# A helical minibinder against proline reductase

The surface of Bacillota proline reductase covered by this binder combines two glycine-rich loops with neighbouring helices. The loops offer exposed backbone and several charged side chains, while the helices contribute methionine, leucine and small polar residues. The binder has 68 residues and meets this surface with two helices joined by a loop.

Target sequence: MKVVLLFDQTQAGLGGKENPMLPLGGKNMGIGAYNMLEPFLKKQDASVIATLYCGDGFYLENKEDVTKKIAGMVKKMSPDVVIAAPSYNYEGYAKMCAEVGIFIEEKVNIPVVTAMSTECDSVISAYKDKITIVKMPKKGGTGLTDSLDHICQLAGLKARNDNLEEFKNSFCY

Starting binder: SLRAKIAYAKEVYVEEQQDLQEDLEGVKANPASPSRPADAKLVKYKMAENRRGFEERLGELERALEAQ

Backbone model:
Amino acid sequence: MKVVLLFDQTQAGLGGKENPMLPLGGKNMGIGAYNMLEPFLKKQDASVIATLYCGDGFYLENKEDVTKKIAGMVKKMSPDVVIAAPSYNYEGYAKMCAEVGIFIEEKVNIPVVTAMSTECDSVISAYKDKITIVKMPKKGGTGLTDSLDHICQLAGLKARNDNLEEFKNSFCY
Amino acid sequence: SLRAKIAYAKEVYVEEQQDLQEDLEGVKANPASPSRPADAKLVKYKMAENRRGFEERLGELERALEAQ
Repeated sequence: MKVVLLFDQTQAGLGGKENPMLPLGGKNMGIGAYNMLEPFLKKQDASVIATLYCGDGFYLENKEDVTKKIAGMVKKMSPDVVIAAPSYNYEGYAKMCAEVGIFIEEKVNIPVVTAMSTECDSVISAYKDKITIVKMPKKGGTGLTDSLDHICQLAGLKARNDNLEEFKNSFCY
Repeated sequence: SLRAKIAYAKEVYVEEQQDLQEDLEGVKANPASPSRPADAKLVKYKMAENRRGFEERLGELERALEAQ
């Protein structure tokens, strides 16, 4: 299955909180956090065809423009699923993933996976009924590796249009 | 200024590495978790990637400063 990744500056490996205004960009390959996801993507027989990235600060200041451009790129590339994860405790990135992900699912009809920890409670509360959000452990907790596997498992389920109820009950908010 | 950006990037790097070290210690302190070895390896990988990304970013900023 074909996957597009959606990352902030941190997951793309293009800086951290000091570089929040990274402009929207992309690469026709997996970069950054792709390396941590790759073993679990392999288990799902998944290939990353592109990584789209945007600084979380840049997104927050340019929401409408960034959302439309990402959705347009996703539509053009026609992946089987978008992985807008892993957000961990990064609230700005988590917000971008949820809001852009909802728009993609509603307007482009391509499934999106999101994932974040309970530290992103405002994003979870706002969006869990509109998009599926995989549980990630709190900062310093265990189960981190399992959560990456869960992200890729959900991507597989959504790409195949399989029943999600058992997975959601076990691993999602 | 570029000098201010360099100083800030160094400060953020130190904070992020300390933060990841605390995550690693938290994972190691939970002996009951069957995922502990894999989680520790993943946190160590995140620390290595953070260092690589910082070194690349710092190099870019320092080259820009020399070009002024």

All structures and binding outcomes described here come from computation, and none has been measured. Each variant is made from the running best, initially the starting binder, and compared with it.

## Along the glycine-rich loops

N30H with E56Y leaves the design a much stronger predicted binder. In the binder's loop, Asn30 hydrogen-bonds to target Thr142, whereas His30 simply rests against it. On helix 2, Glu56 has no lasting partner, but Tyr56 reaches target Leu14. Covering a leucine with an aromatic ring plausibly helps, though the edits cannot be credited separately. Binder Val27 also gains a backbone hydrogen bond with target Gly140. Both edits are carried forward.

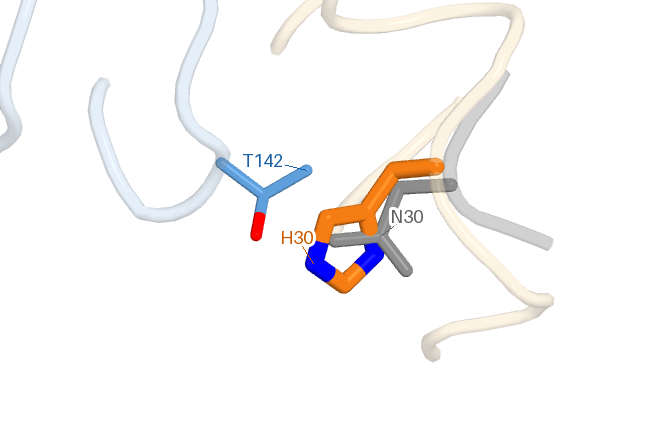
N30H beside target Thr142, with the old side chain gray, the new one orange and the target blue, as in the other close-ups. Only one of the repeated predictions is pictured each time, with dashes for its possible hydrogen bonds; the discussion ignores those that don't recur across predictions.

If G26E and K46V are made, binding is predicted to be poorer. On helix 1, Glu26 leans against target Gly140, which the glycine only grazes. On helix 2, Lys46 lies across target Met36 and Tyr88, but Val46 reaches only the methionine, suggesting that lysine's long hydrocarbon stem is useful. The binder also loses Val27's backbone bond and the salt bridge from Arg57 to target Glu18. Neither edit is kept.

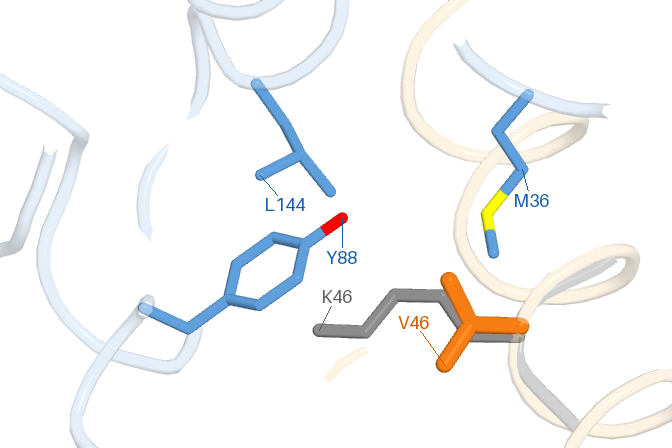
K46V with target Met36, Tyr88 and Leu144.

Edited by D23Q and G53T, the binder is expected to bind about as strongly. Binder Asp23 forms a salt bridge with target Lys139 and a hydrogen bond to the Gly140 backbone; neutral Gln23 retains only packing against the lysine. Binder Thr53 settles against target Gly13, Leu14 and Gly15, which Gly53 hardly reaches. A loss at one loop may offset a gain at the other. The running best stands.

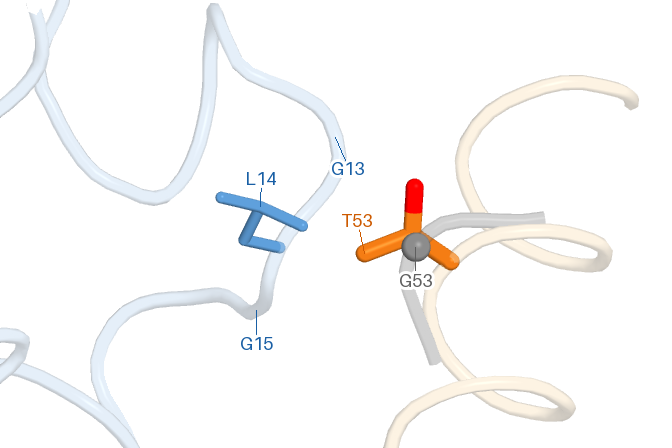
G53T with target Gly13, Leu14 and Gly15.

For the D39F and K46F variant, predicted binding is far weaker than that of the running best. Binder Asp39, on helix 2, hydrogen-bonds to the backbone of target Gly143, Leu144 and Thr145, and to the Thr145 side chain. A carboxylate suits the exposed amide groups where a loop becomes a helix, and phenylalanine cannot replace those bonds. The variant cannot be placed reliably on the target, so this explanation is an inference, and replacing binder Lys46 may also contribute. Both edits are dropped.

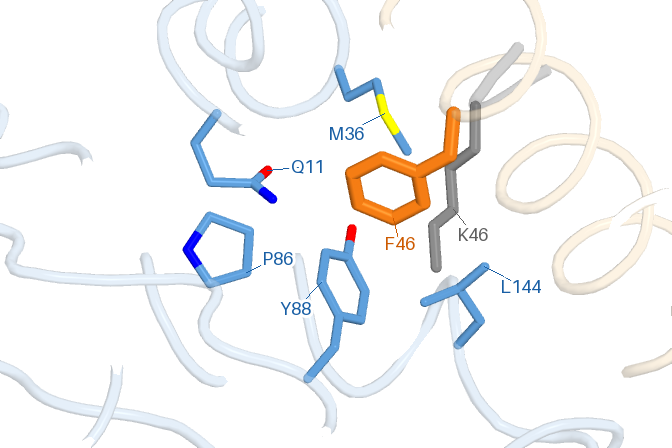
K46F laid onto the earlier design's pose, with target Gln11, Met36, Pro86, Tyr88 and Leu144.

The modelled interface after V27Y and Y56I is less stable. Binder Tyr27 lies against target Gly140 and Gly141 and bonds to the latter's backbone, replacing Val27's bond to Gly140. Nearby, binder His30 and Asp39 lose packing against target Thr142, perhaps because the large ring shifts the fit. Binder Ile56 only skims target Leu14, which tyrosine covers. The running best is unchanged.

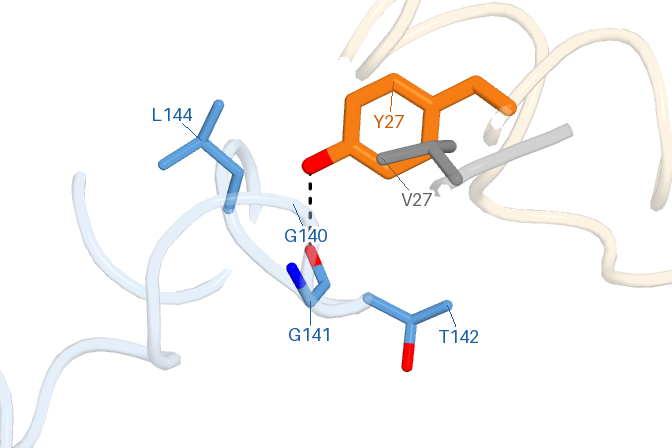
V27Y with target Gly140, Gly141, Thr142 and Leu144.

## Charged side chains and exposed backbone

D19E with Y56R leaves a weaker predicted binder. Lengthening the acid at binder position 19 moves its salt bridge from target Lys139 to Lys17. Binder Arg56 hydrogen-bonds to the backbone of target Gly13 but gives up tyrosine's contact with Leu14. The new polar bond may be a poor exchange for nonpolar burial, although the switched bridge could matter too. Neither edit is retained.

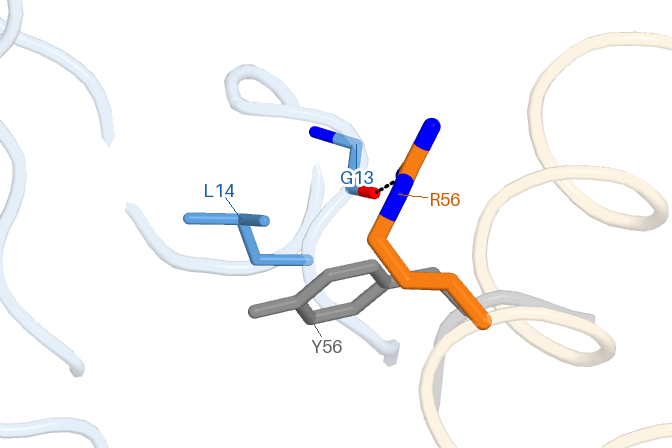
Y56R with target Gly13 and Leu14.

If V12N and D39V are made, binding is expected to be far poorer, and no dependable bound arrangement emerges. In the running best, binder Val12 sits against target Lys17 and Glu18, and asparagine would put a polar group there. Valine at binder position 39 is compact but has no side-chain oxygen to bond with the target backbone. As with phenylalanine, losing that network is a plausible cause. The variant is set aside.

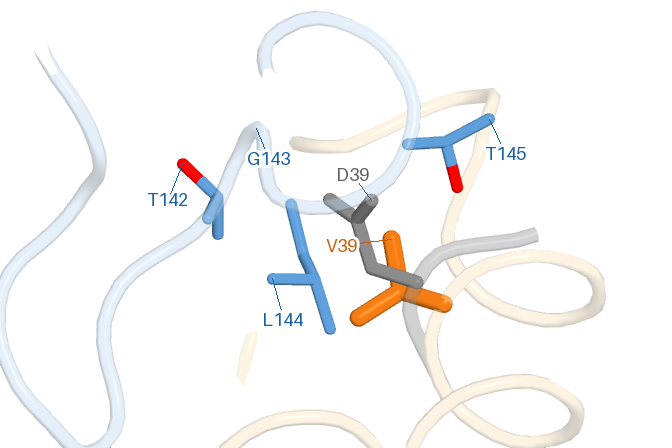
D39V with target Thr142, Gly143, Leu144 and Thr145.

Edited by V12Q and R57L, the binder is predicted to bind less strongly. On helix 2, Arg57 pairs with target Glu18 and hydrogen-bonds to Asn19. Leu57 touches both but offers neither a charge nor a side-chain donor, probably a poor match for such polar partners. Binder Gln12 keeps valine's contact with target Glu18 but loses Lys17, and binder Tyr56 comes away from target Leu14. Neither edit goes forward.

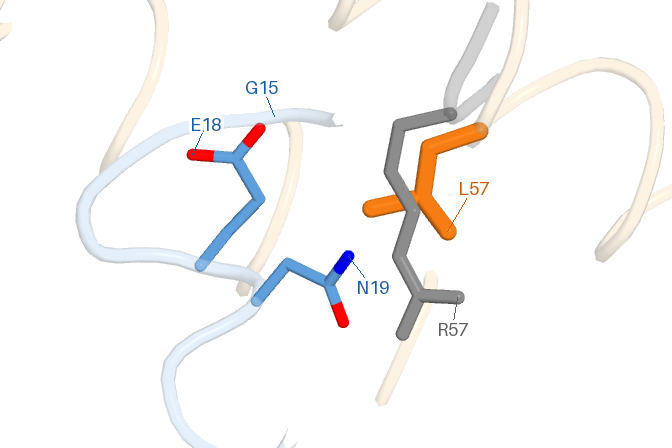
R57L with target Gly15, Glu18 and Asn19.

For the A9L and R57K variant, computed binding is far weaker than that of the running best. Binder Leu9 touches target Glu18, as alanine does. Binder Lys57 preserves the positive charge yet loses the bridge to target Glu18 and the bond to Asn19, suggesting that arginine's reach and broad hydrogen-bonding head matter. Leucine's bulk may add a cost, but the contacts do not fully explain so large a drop. The running best stays.

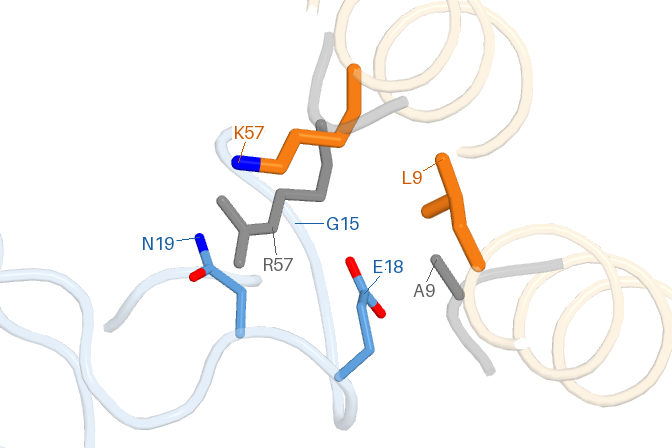
R57K and A9L with target Gly15, Glu18 and Asn19.

## The target helix around Asn35 and Met36

The modelled interface after E16D and E49F is about as stable as before. Binder Glu49 only brushes the target, whereas Phe49 nestles among target Thr10, Gln11, Gly13, Gly32, Ala33 and Met36. However, the shorter binder Asp16 loses Glu16's bond to the target Lys17 backbone. Binder Asp23 and Arg57 also lose their salt bridges, and Leu42 parts from target Met36. These losses may cancel the added packing, and the edits are not kept.

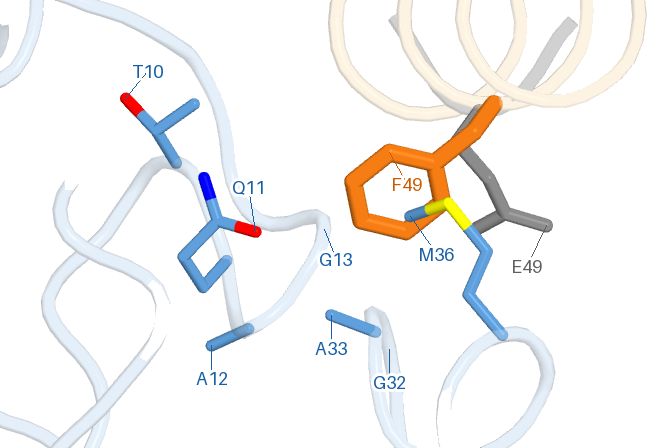
E49F with target Thr10 through Gly13, Gly32, Ala33 and Met36.

Y45Q with E49N leaves a stronger predicted binder. In the running best, binder Tyr45 has no persistent contact and Glu49 only marginal ones. Their replacements, a turn apart on helix 2, both hydrogen-bond to target Asn35, with Gln45 also bonding to its backbone and touching Met36. Amides can both donate and accept hydrogen bonds, which probably suits them to this asparagine. The pair joins the running best.

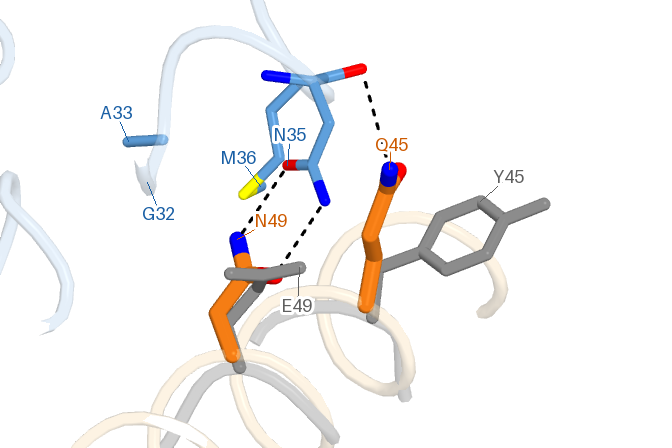
Y45Q and E49N with target Gly32, Ala33, Asn35 and Met36.

## Around and within the binding face

If Q21R and P37D are made, binding is predicted to be better. Neither binder position has a steady target contact before or after, so direct contacts do not explain the result. An effect on helix stability or overall electrostatics is possible. Elsewhere, binder Glu22 takes over from Asp23 in the salt bridge with target Lys139, and binder Val27 settles against target Gly140. Both edits are carried forward.

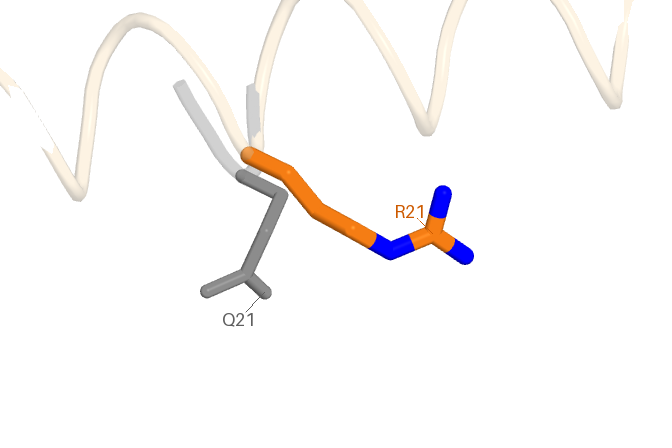
Q21R, with no target residue near enough to be drawn.

Edited by H30S and D39T, the binder is expected to bind less strongly. Binder Ser30 loses histidine's contact with target Thr142. Binder Thr39 still hydrogen-bonds to target Thr145 but gives up aspartate's backbone bonds and packing. A hydroxyl seems only a partial substitute for the carboxylate, consistent with a smaller penalty than in the variants carrying valine or phenylalanine here. Neither edit is kept.

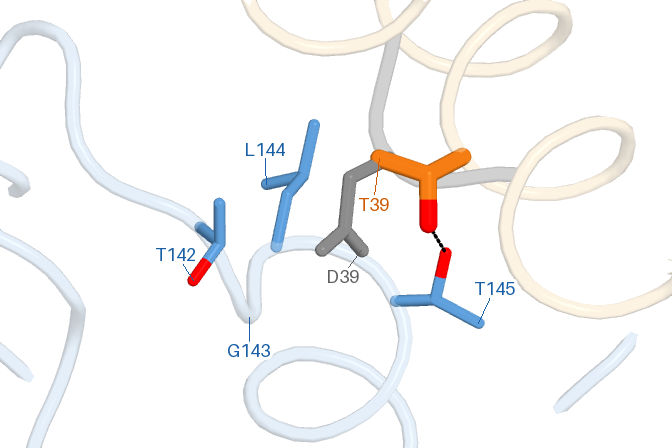
D39T with target Thr142, Gly143, Leu144 and Thr145.

The modelled interface after A9H and Q45W is less stable. Binder His9 retains alanine's contact with target Glu18. Binder Trp45 spreads over target Gly32, Ala33, Asn35 and Met36, but the bonds from binder positions 45 and 49 to target Asn35 disappear. Broader coverage may not repay those lost bonds, and extra bulk at position 9 could again contribute. The running best holds.

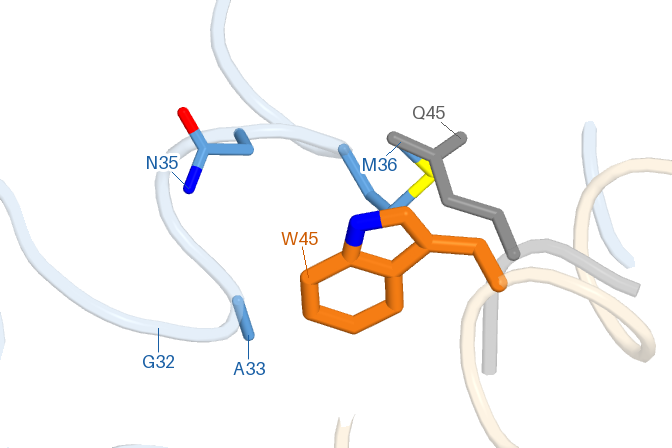
Q45W with target Gly32, Ala33, Asn35 and Met36.

For the D23E and Y56H variant, predicted binding is on par with that of the running best. Binder Glu23 stays against target Lys139 but lacks aspartate's bond to Gly140, and binder Glu22 loses its salt bridge. Binder His56 maintains the contact with target Leu14, suggesting that a smaller flat ring can stand in for tyrosine. The edits are not adopted.

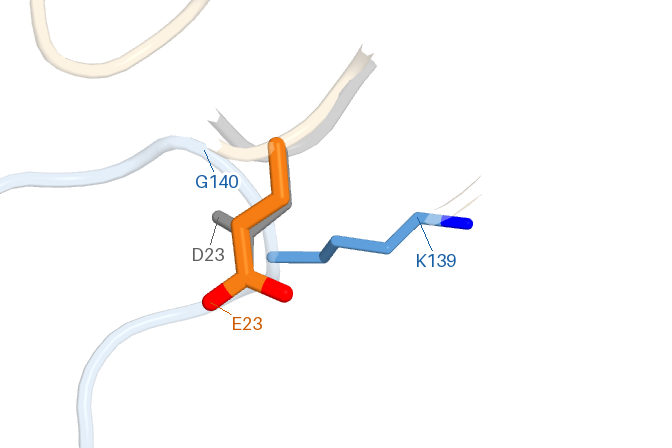
D23E with target Lys139 and Gly140.

## The whole interface

The overall best design carries Q21R, N30H, P37D, Y45Q, E49N and E56Y. It is predicted to bind far better than the starting binder, and its interface is modelled with confidence.

Final binder: SLRAKIAYAKEVYVEEQQDLREDLEGVKAHPASPSRDADAKLVKQKMANNRRGFEYRLGELERALEAQ

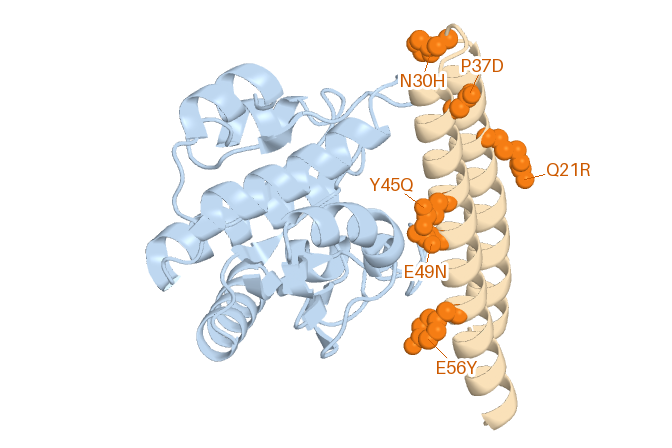
The final complex, with the target pale blue, the binder pale orange and side chains that differ from the start as orange spheres.

Because the edits come in pairs, preferences at single positions remain inferences. On binder helix 2, the predictions favor Asp39 for the backbone of target Gly143 to Thr145, and Arg57 beside target Glu18 and Asn19. Between them, they favor a long side chain such as Lys46 across target Met36 and Tyr88, amides at binder positions 45 and 49 for target Asn35, and a ring at binder position 56 over target Leu14. Binder Leu42, never varied, supplies nonpolar contact with target Met36, Leu144 and Leu148.

On binder helix 1 and the loop, the favored design keeps compact Ala9 and Val12 beside target Glu18, acids around target Lys139, Val27 against target Gly140, and His30 against target Thr142. Binder position 23 appears more tolerant. The predictions disfavor replacing binder Asp39 or Arg57, even with other polar residues, and adding bulk at binder positions 9, 27 or 45 at the expense of existing hydrogen bonds.